The starting design is a nanobody modelled against NifZ, a nitrogen fixation protein from Oceanospirillaceae. It lays hydrophobic side chains from CDR2 and CDR3 across the target's leucine-rich strands, while CDR1 meets nearby acidic residues.

Target sequence: MHELLDDPMAGEPEGPLLRCYPALQKGDVVFAATTLVNDGSIPGVEQNQILAEPGTMGMLVNAGHLEEDPAQELLLVGFHLPDGQLVMVTCLPDEISPDAPETALAGS

Starting nanobody: QLQLVESGGGLVQAGGSMRLSCAASGTIRKLEVGWHRQAPGKQRELVAKIFLTGATFDDSVKGRFTISRDNTKNTVYLQMNSLKVEDTAVYYCAAHRLLGYPIEYWGQGTQVTVSS

Modelled complex:
Amino acid sequence: MHELLDDPMAGEPEGPLLRCYPALQKGDVVFAATTLVNDGSIPGVEQNQILAEPGTMGMLVNAGHLEEDPAQELLLVGFHLPDGQLVMVTCLPDEISPDAPETALAGS
Amino acid sequence: QLQLVESGGGLVQAGGSMRLSCAASGTIRKLEVGWHRQAPGKQRELVAKIFLTGATFDDSVKGRFTISRDNTKNTVYLQMNSLKVEDTAVYYCAAHRLLGYPIEYWGQGTQVTVSS
Repeated sequence: MHELLDDPMAGEPEGPLLRCYPALQKGDVVFAATTLVNDGSIPGVEQNQILAEPGTMGMLVNAGHLEEDPAQELLLVGFHLPDGQLVMVTCLPDEISPDAPETALAGS
Repeated sequence: QLQLVESGGGLVQAGGSMRLSCAASGTIRKLEVGWHRQAPGKQRELVAKIFLTGATFDDSVKGRFTISRDNTKNTVYLQMNSLKVEDTAVYYCAAHRLLGYPIEYWGQGTQVTVSS
């Protein structure tokens, strides 16, 4: 942050980390909105192993956007596997929700 | 891990068309997949790339080449039209992650030869 000393040009606020979820900050809790699987690229995890299911809690680690299409954003989300291992999963905006899933306990 | 296999290359006359395929052994839905080419004695250069539905092309191929993907087949296609002799090269498929754990996968390449 120290590159932002004094400046401002200043009367303009910095934009949100993500336009798709403008209230989210790094470190915020998020939830998987779909089943996420390992495509084989996560070391020590089997290919096609489920990393998260809808409703699984994770943490927003980072975010970015495509250079050529800034409207297309990506999220990096940390999930804990059952053995306690933390894995970082690249997610699309529609694979994640900022809101806890609605709990339907009838019949449980 | 992920394997990429190119196909569809060969010999074609200038002005002709050819379709290259890049078949992946696993999901590529969240990867950027691109076609690169290398002519003899030259450096490898990006031709086209696609992520989701968004595509980017080198200026030398705009309007002549299109790129598409079929996520159910884990395959990316390069449709090459109005081919020129200067399009002659080995064409490589590559896939990489834009955010997260860095990964990069390359195919073996397929030769495209455009004769005058």

Numbering runs sequentially along each chain and follows no antibody scheme. The binder's Phe51, Leu98 and Leu99 gather around target Leu74, and its Arg29 and Lys30 form salt bridges with target Glu95. Binder Arg97, Tyr101 and Ile103 face the target loop from Asp39 to Pro43. All structures and binding effects here are computed, so experiments might show something different.

## Mutant 1: I103P

Ile103 in CDR3 rests against target Ser41. With proline in its place, the mutant ranks higher than the start and becomes the current lead. Pro103 meets target Pro43, and binder Leu2 gains a backbone hydrogen bond with target Gly40, although some polar contacts disappear, including the salt bridge from binder Lys49 to target Glu68. Proline may stiffen CDR3 in a shape that suits the target loop.

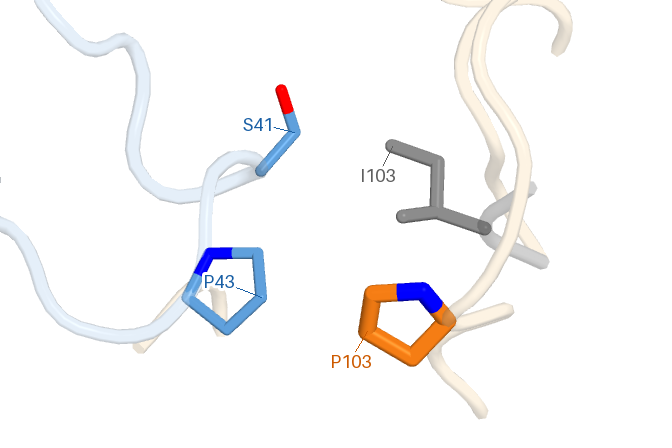
I103P is shown with target Ser41 and Pro43, the old side chain in gray, the new one in orange and target residues in blue. These views use one predicted model apiece and draw its polar contacts as dashes; the description keeps to bonds found in a majority of the models.

## Mutant 2: R29L

Leucine replaces the CDR1 arginine that pairs with target Glu95. Predicted binding is reduced. Leu29 finds no lasting contact, so the lost salt bridge probably goes uncompensated.

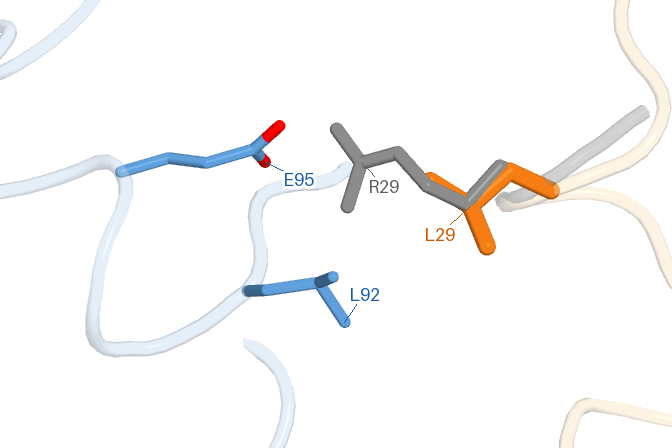
R29L is shown with target Leu92 and Glu95.

## Mutant 3: L31H

Leu31 in CDR1, which lies against target Asp39 in the current lead, becomes histidine. The calculation strongly disfavors this edit and yields no reliable binding mode. A polar ring may fit poorly where leucine helps to seat the loop.

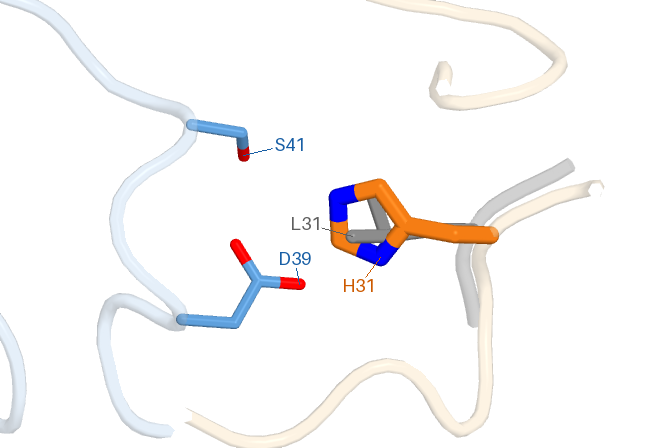
L31H appears beside target Asp39 and Ser41.

## Mutant 4: F51Y

This edit adds a hydroxyl to Phe51, the CDR2 ring that covers target Leu66 and Leu74. The mutant ranks far lower, and its placement is uncertain. A plausible cause is the cost of burying a hydroxyl among leucine side chains, which offer no hydrogen bond in return.

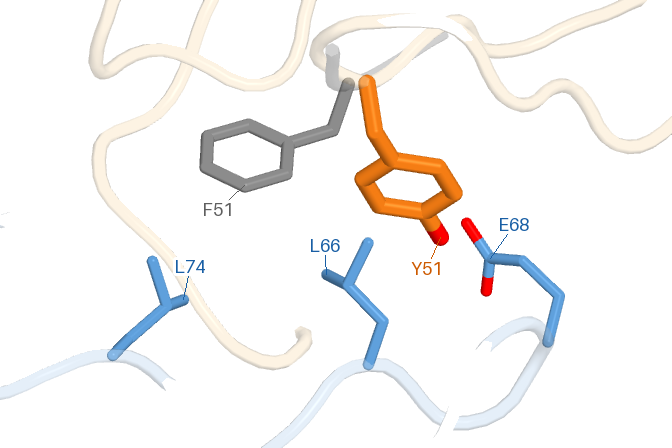
F51Y is overlaid on the earlier pose, with target Leu66, Glu68 and Leu74.

## Mutant 5: A55T

Ala55 in CDR2, which has no persistent contact with the target, becomes threonine. Predicted binding is essentially unchanged, and the current lead keeps alanine. Thr55 also stays clear of the target, which probably explains the tolerance.

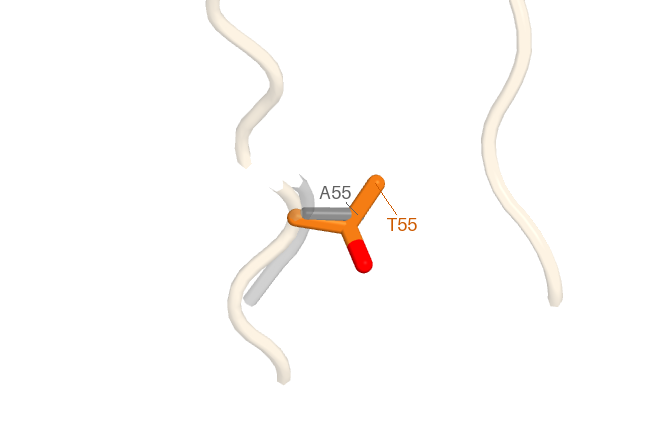
A55T is shown with no target residue near enough to draw.

## Mutant 6: R97A

In the current lead, Arg97 of CDR3 lies along target Ser41 and Ile42 and hydrogen-bonds to the backbone of target Met88. Trimming it to alanine is predicted to improve binding, and the edit is carried forward.

Ala97 only grazes target Ser41 and Thr90. Binder Tyr101, however, now settles against target Ile42 and Pro43 and takes over the hydrogen bond to Met88. The long arginine seems to have occupied space that its neighbor uses better, so a side chain with good contacts of its own can still be worth removing.

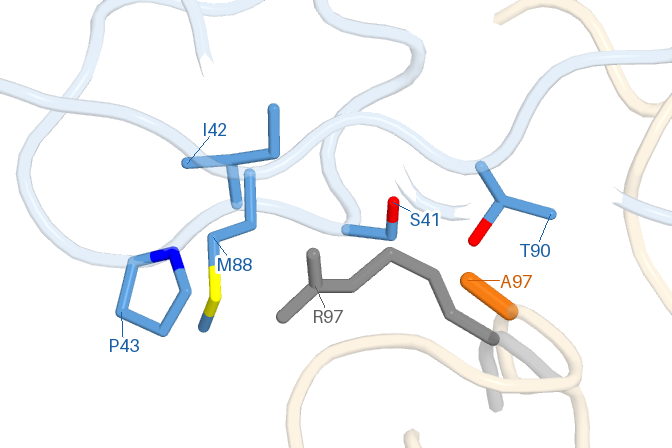
R97A is shown with target Ser41, Ile42, Pro43, Met88 and Thr90.

## Mutant 7: L99E

Glutamate replaces Leu99, a CDR3 residue nestled against target Ala63, Leu74, Leu75 and Leu76. Predicted binding is sharply reduced, and no dependable complex emerges. A carboxylate would probably have to shed its water on this nonpolar patch without gaining a countercharge.

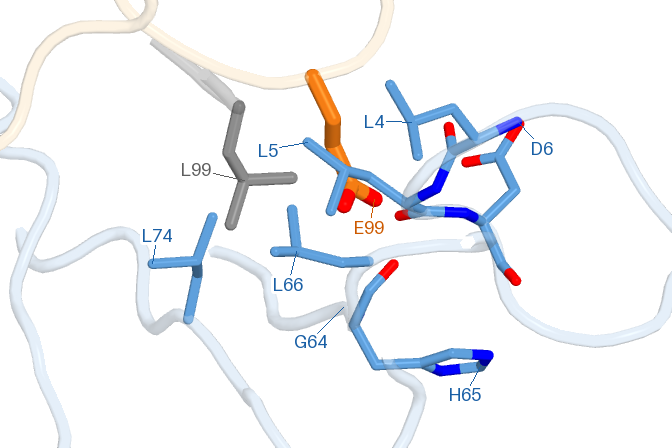
L99E is superimposed on the earlier pose, with target residues including Leu4, Leu66 and Leu74.

## Mutant 8: R29S and L98D

Serine replaces Arg29, the partner of target Glu95, and aspartate replaces Leu98 in CDR3, which touches target Leu74 and hydrogen-bonds through its backbone to target Thr90. The pair ranks far lower, with no well-defined pose. Losing a salt bridge and placing a charge beside leucine could both contribute, but their shares cannot be separated.

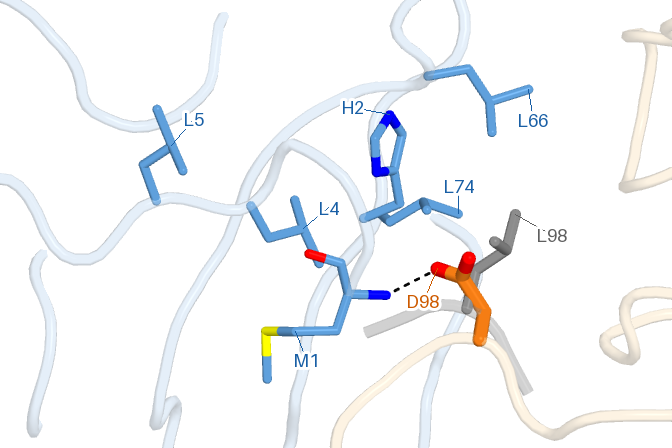
L98D is shown with target residues including Leu4, Leu66 and Leu74.

## Mutant 9: A55T and A97P

Threonine again replaces Ala55, away from the interface, while proline replaces Ala97, which lightly brushes target Ser41 and Thr90. Together they are predicted to impair binding severely, and the binder cannot be placed with confidence. Since A55T alone is neutral in an earlier background, suspicion falls on proline, which removes a backbone NH and may distort CDR3.

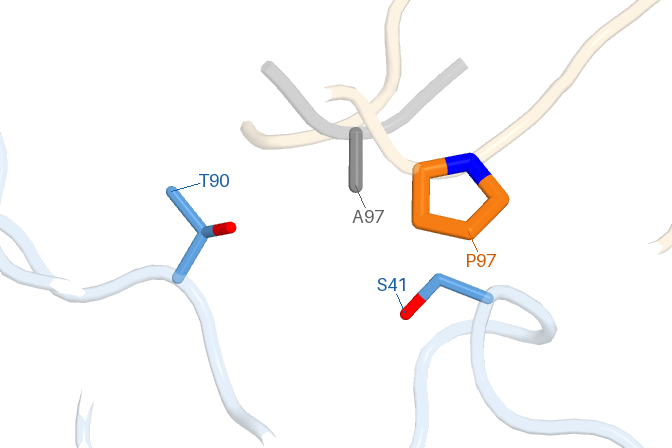
A97P appears with target Ser41 and Thr90.

## Mutant 10: R29K

Arg29, salt-bridged to target Glu95, becomes lysine. The mutant is strongly disfavored by the calculation. Lys29 makes only glancing contact with target Leu92 and Glu95, although binder Lys30 gains packing against target Thr90. Positive charge alone appears insufficient, perhaps because the bridge needs arginine's reach and broad guanidinium group. The contacts do not explain why the penalty exceeds that of leucine in the earlier background.

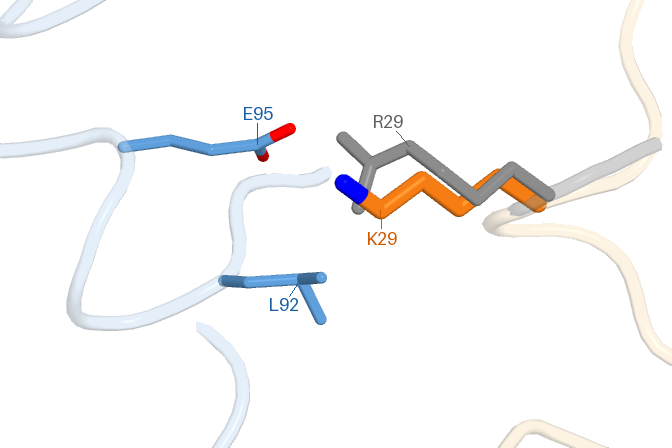
R29K is shown beside target Leu92 and Glu95.

## Mutant 11: F57Y and A97P

Phe57 in CDR2, which has no stable target contact, becomes tyrosine, and Ala97, at the edge of target Ser41 and Thr90, becomes proline. This combination ranks far below the current lead and gives no trustworthy pose. The recurrence of A97P strengthens the case against proline here, though neither mutant isolates it.

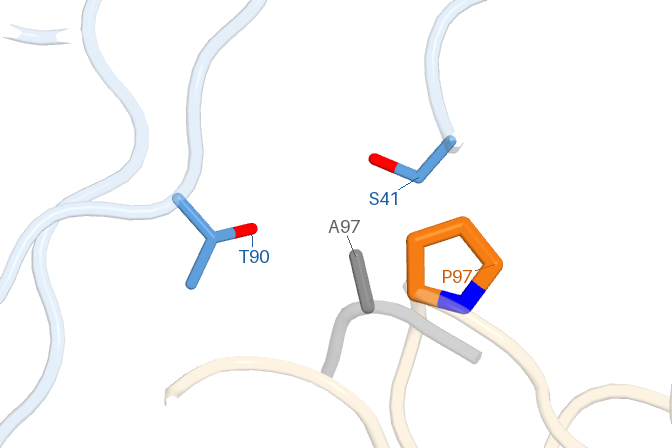
A97P in this mutant is drawn with target Ser41 and Thr90.

## Mutant 12: T53S and E104T

Serine replaces Thr53 in CDR2, and threonine replaces Glu104 in CDR3; neither original residue steadily engages the target. The calculation favors the pair, and both edits enter the current lead. The new residues also lack steady contacts, so the interface offers no direct explanation. Removing a negative charge might ease the approach to an acidic target, but neither edit can be credited alone.

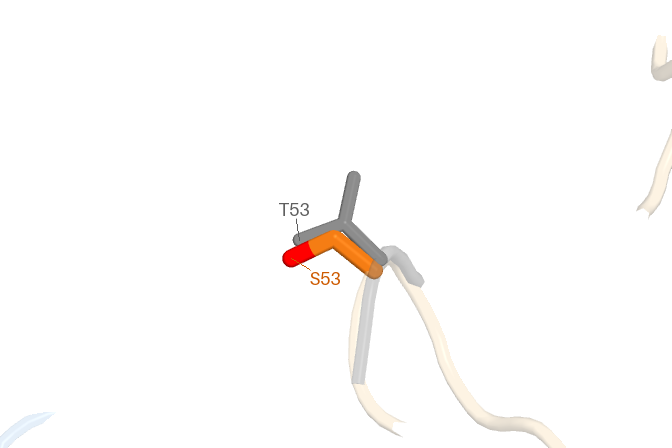
T53S is shown without target residues, none being close enough to draw.

## Mutant 13: A97Y and Y101Q

Tyrosine replaces Ala97, which skims target Ser41 and Thr90. Glutamine replaces Tyr101, which contacts target Ile42, Pro43 and Met88 and hydrogen-bonds to the Met88 backbone. Predicted binding is greatly reduced, and the arrangement of the complex is unresolved. Bulk at position 97 may crowd the site, while glutamine may be unable to reproduce the ring's packing.

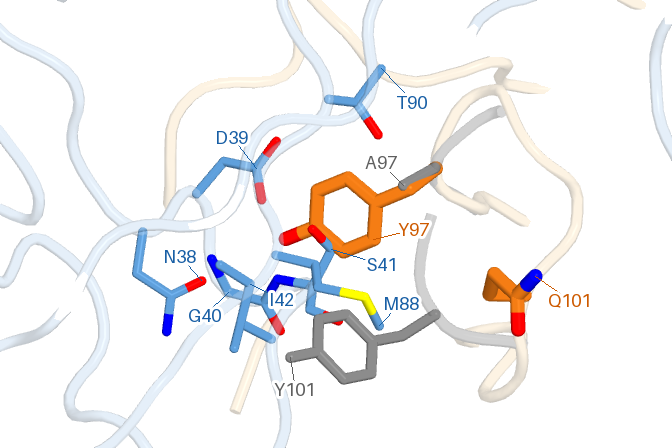
A97Y and Y101Q are laid onto the earlier pose, with target residues including Ser41, Ile42, Met88 and Thr90.

## Mutant 14: L98T

Leu98, with its side chain on target Leu74 and its backbone hydrogen-bonded to target Thr90, becomes threonine. The mutant ranks much lower and lacks a reliable pose. Threonine could in principle keep the backbone bond, which suggests that leucine's longer, nonpolar side chain is what matters.

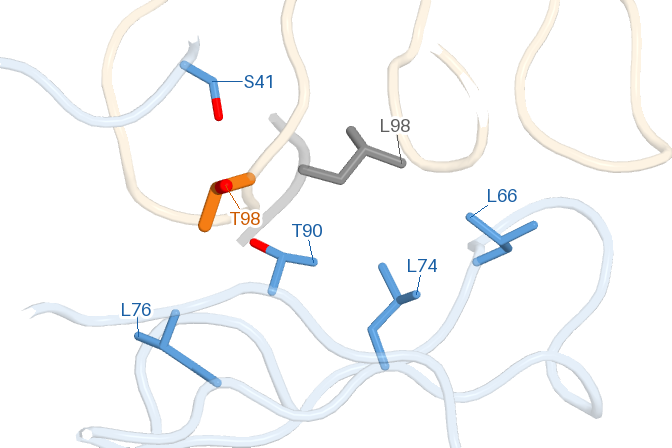
L98T is overlaid on the earlier pose, with target residues including Leu66, Leu74, Leu76 and Thr90.

## Mutant 15: Y101F

This edit removes the hydroxyl from Tyr101, which sits against target Ile42, Pro43 and Met88 and bonds to the Met88 backbone. It is predicted to impair binding markedly, leaving no convincing complex. Because the ring remains, the result points to the hydroxyl's hydrogen bond as an anchor. The same group that is disfavored at position 51 thus appears necessary here, where it has a partner.

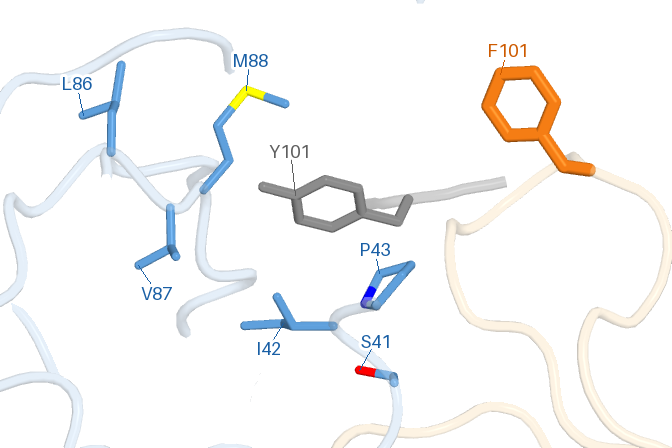
Y101F is superimposed on the earlier pose, with target residues including Ile42, Pro43 and Met88.

## Mutant 16: L99R and P103N

Arginine replaces Leu99, whose contacts now span target Leu4, Asn62, Ala63 and Leu74 to Leu76. Asparagine replaces Pro103, now only just touching target Pro43. The calculation heavily disfavors the pair and settles on no clear pose. As with L99E, a charge on the hydrophobic patch is a likely cause, although a more flexible CDR3 may contribute.

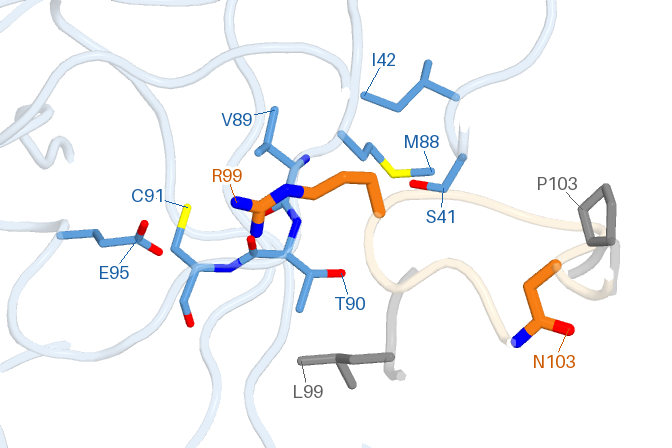
L99R and P103N are laid onto the earlier pose, with target residues including Ser41, Ile42, Met88 and Thr90.

## Mutant 17: F51L

Phe51, resting on target Leu66 and Leu74, becomes leucine. The mutant ranks far lower. Leu51 keeps target Leu66 and meets target His2 but loses Leu74. Despite new contacts elsewhere, binder Leu99 parts from target Ala63, and binder Tyr101 from target Ile42 and Pro43. Hydrophobicity alone seems inadequate, and the phenyl ring's size and shape may set the position of the whole binder.

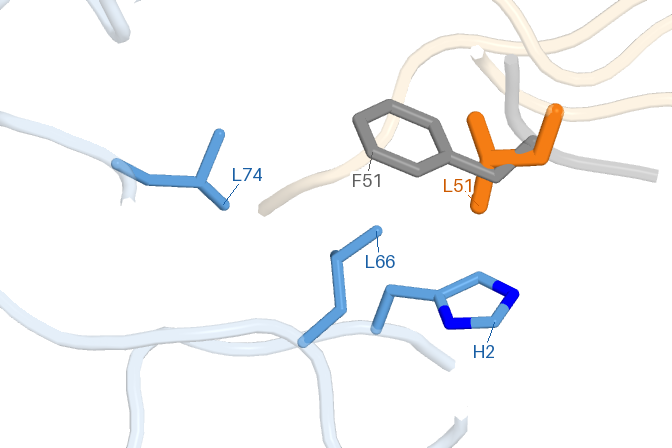
F51L is shown with target His2, Leu66 and Leu74.

## The highest-ranked design

Mutant 12, carrying T53S, R97A, I103P and E104T, is the best of the series. It ranks far higher than the start, and its interface is predicted with confidence.

Its sequence: QLQLVESGGGLVQAGGSMRLSCAASGTIRKLEVGWHRQAPGKQRELVAKIFLSGATFDDSVKGRFTISRDNTKNTVYLQMNSLKVEDTAVYYCAAHALLGYPPTYWGQGTQVTVSS

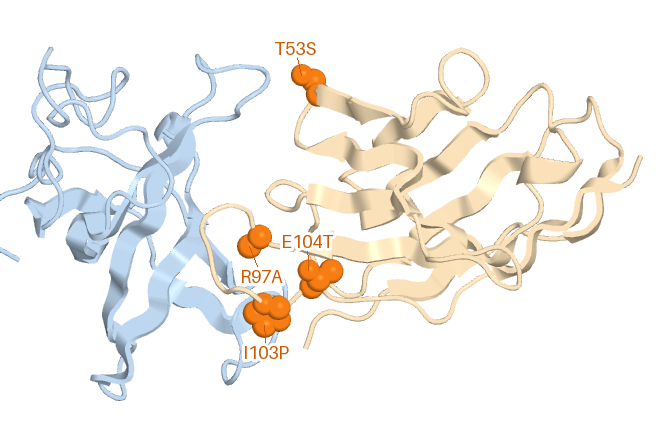
The whole complex is shown with the target in pale blue, the binder in pale orange and side chains that differ from the start as orange spheres.

## What NifZ asks of a binder

The predictions favor a nonpolar center of binder Phe51, Leu98 and Leu99 around target Leu74, bordered by specific polar contacts. These include salt bridges from binder Arg29 and Lys30 to target Glu95 and a hydrogen bond from binder Tyr101 to the target's Met88 backbone. Facing the target's Asp39 to Pro43 loop, they favor leucine at binder position 31, proline at 103 and a small alanine at 97 that appears to leave room for Tyr101. Binder Ser53 and Thr104 are favored as a pair, for reasons that remain unclear.

The calculations argue against charged or polar groups in the hydrophobic center and, on the evidence of combined edits, against proline or tyrosine at position 97. Even close substitutes are disfavored at the anchoring positions: lysine for Arg29, tyrosine or leucine for Phe51, and phenylalanine for Tyr101.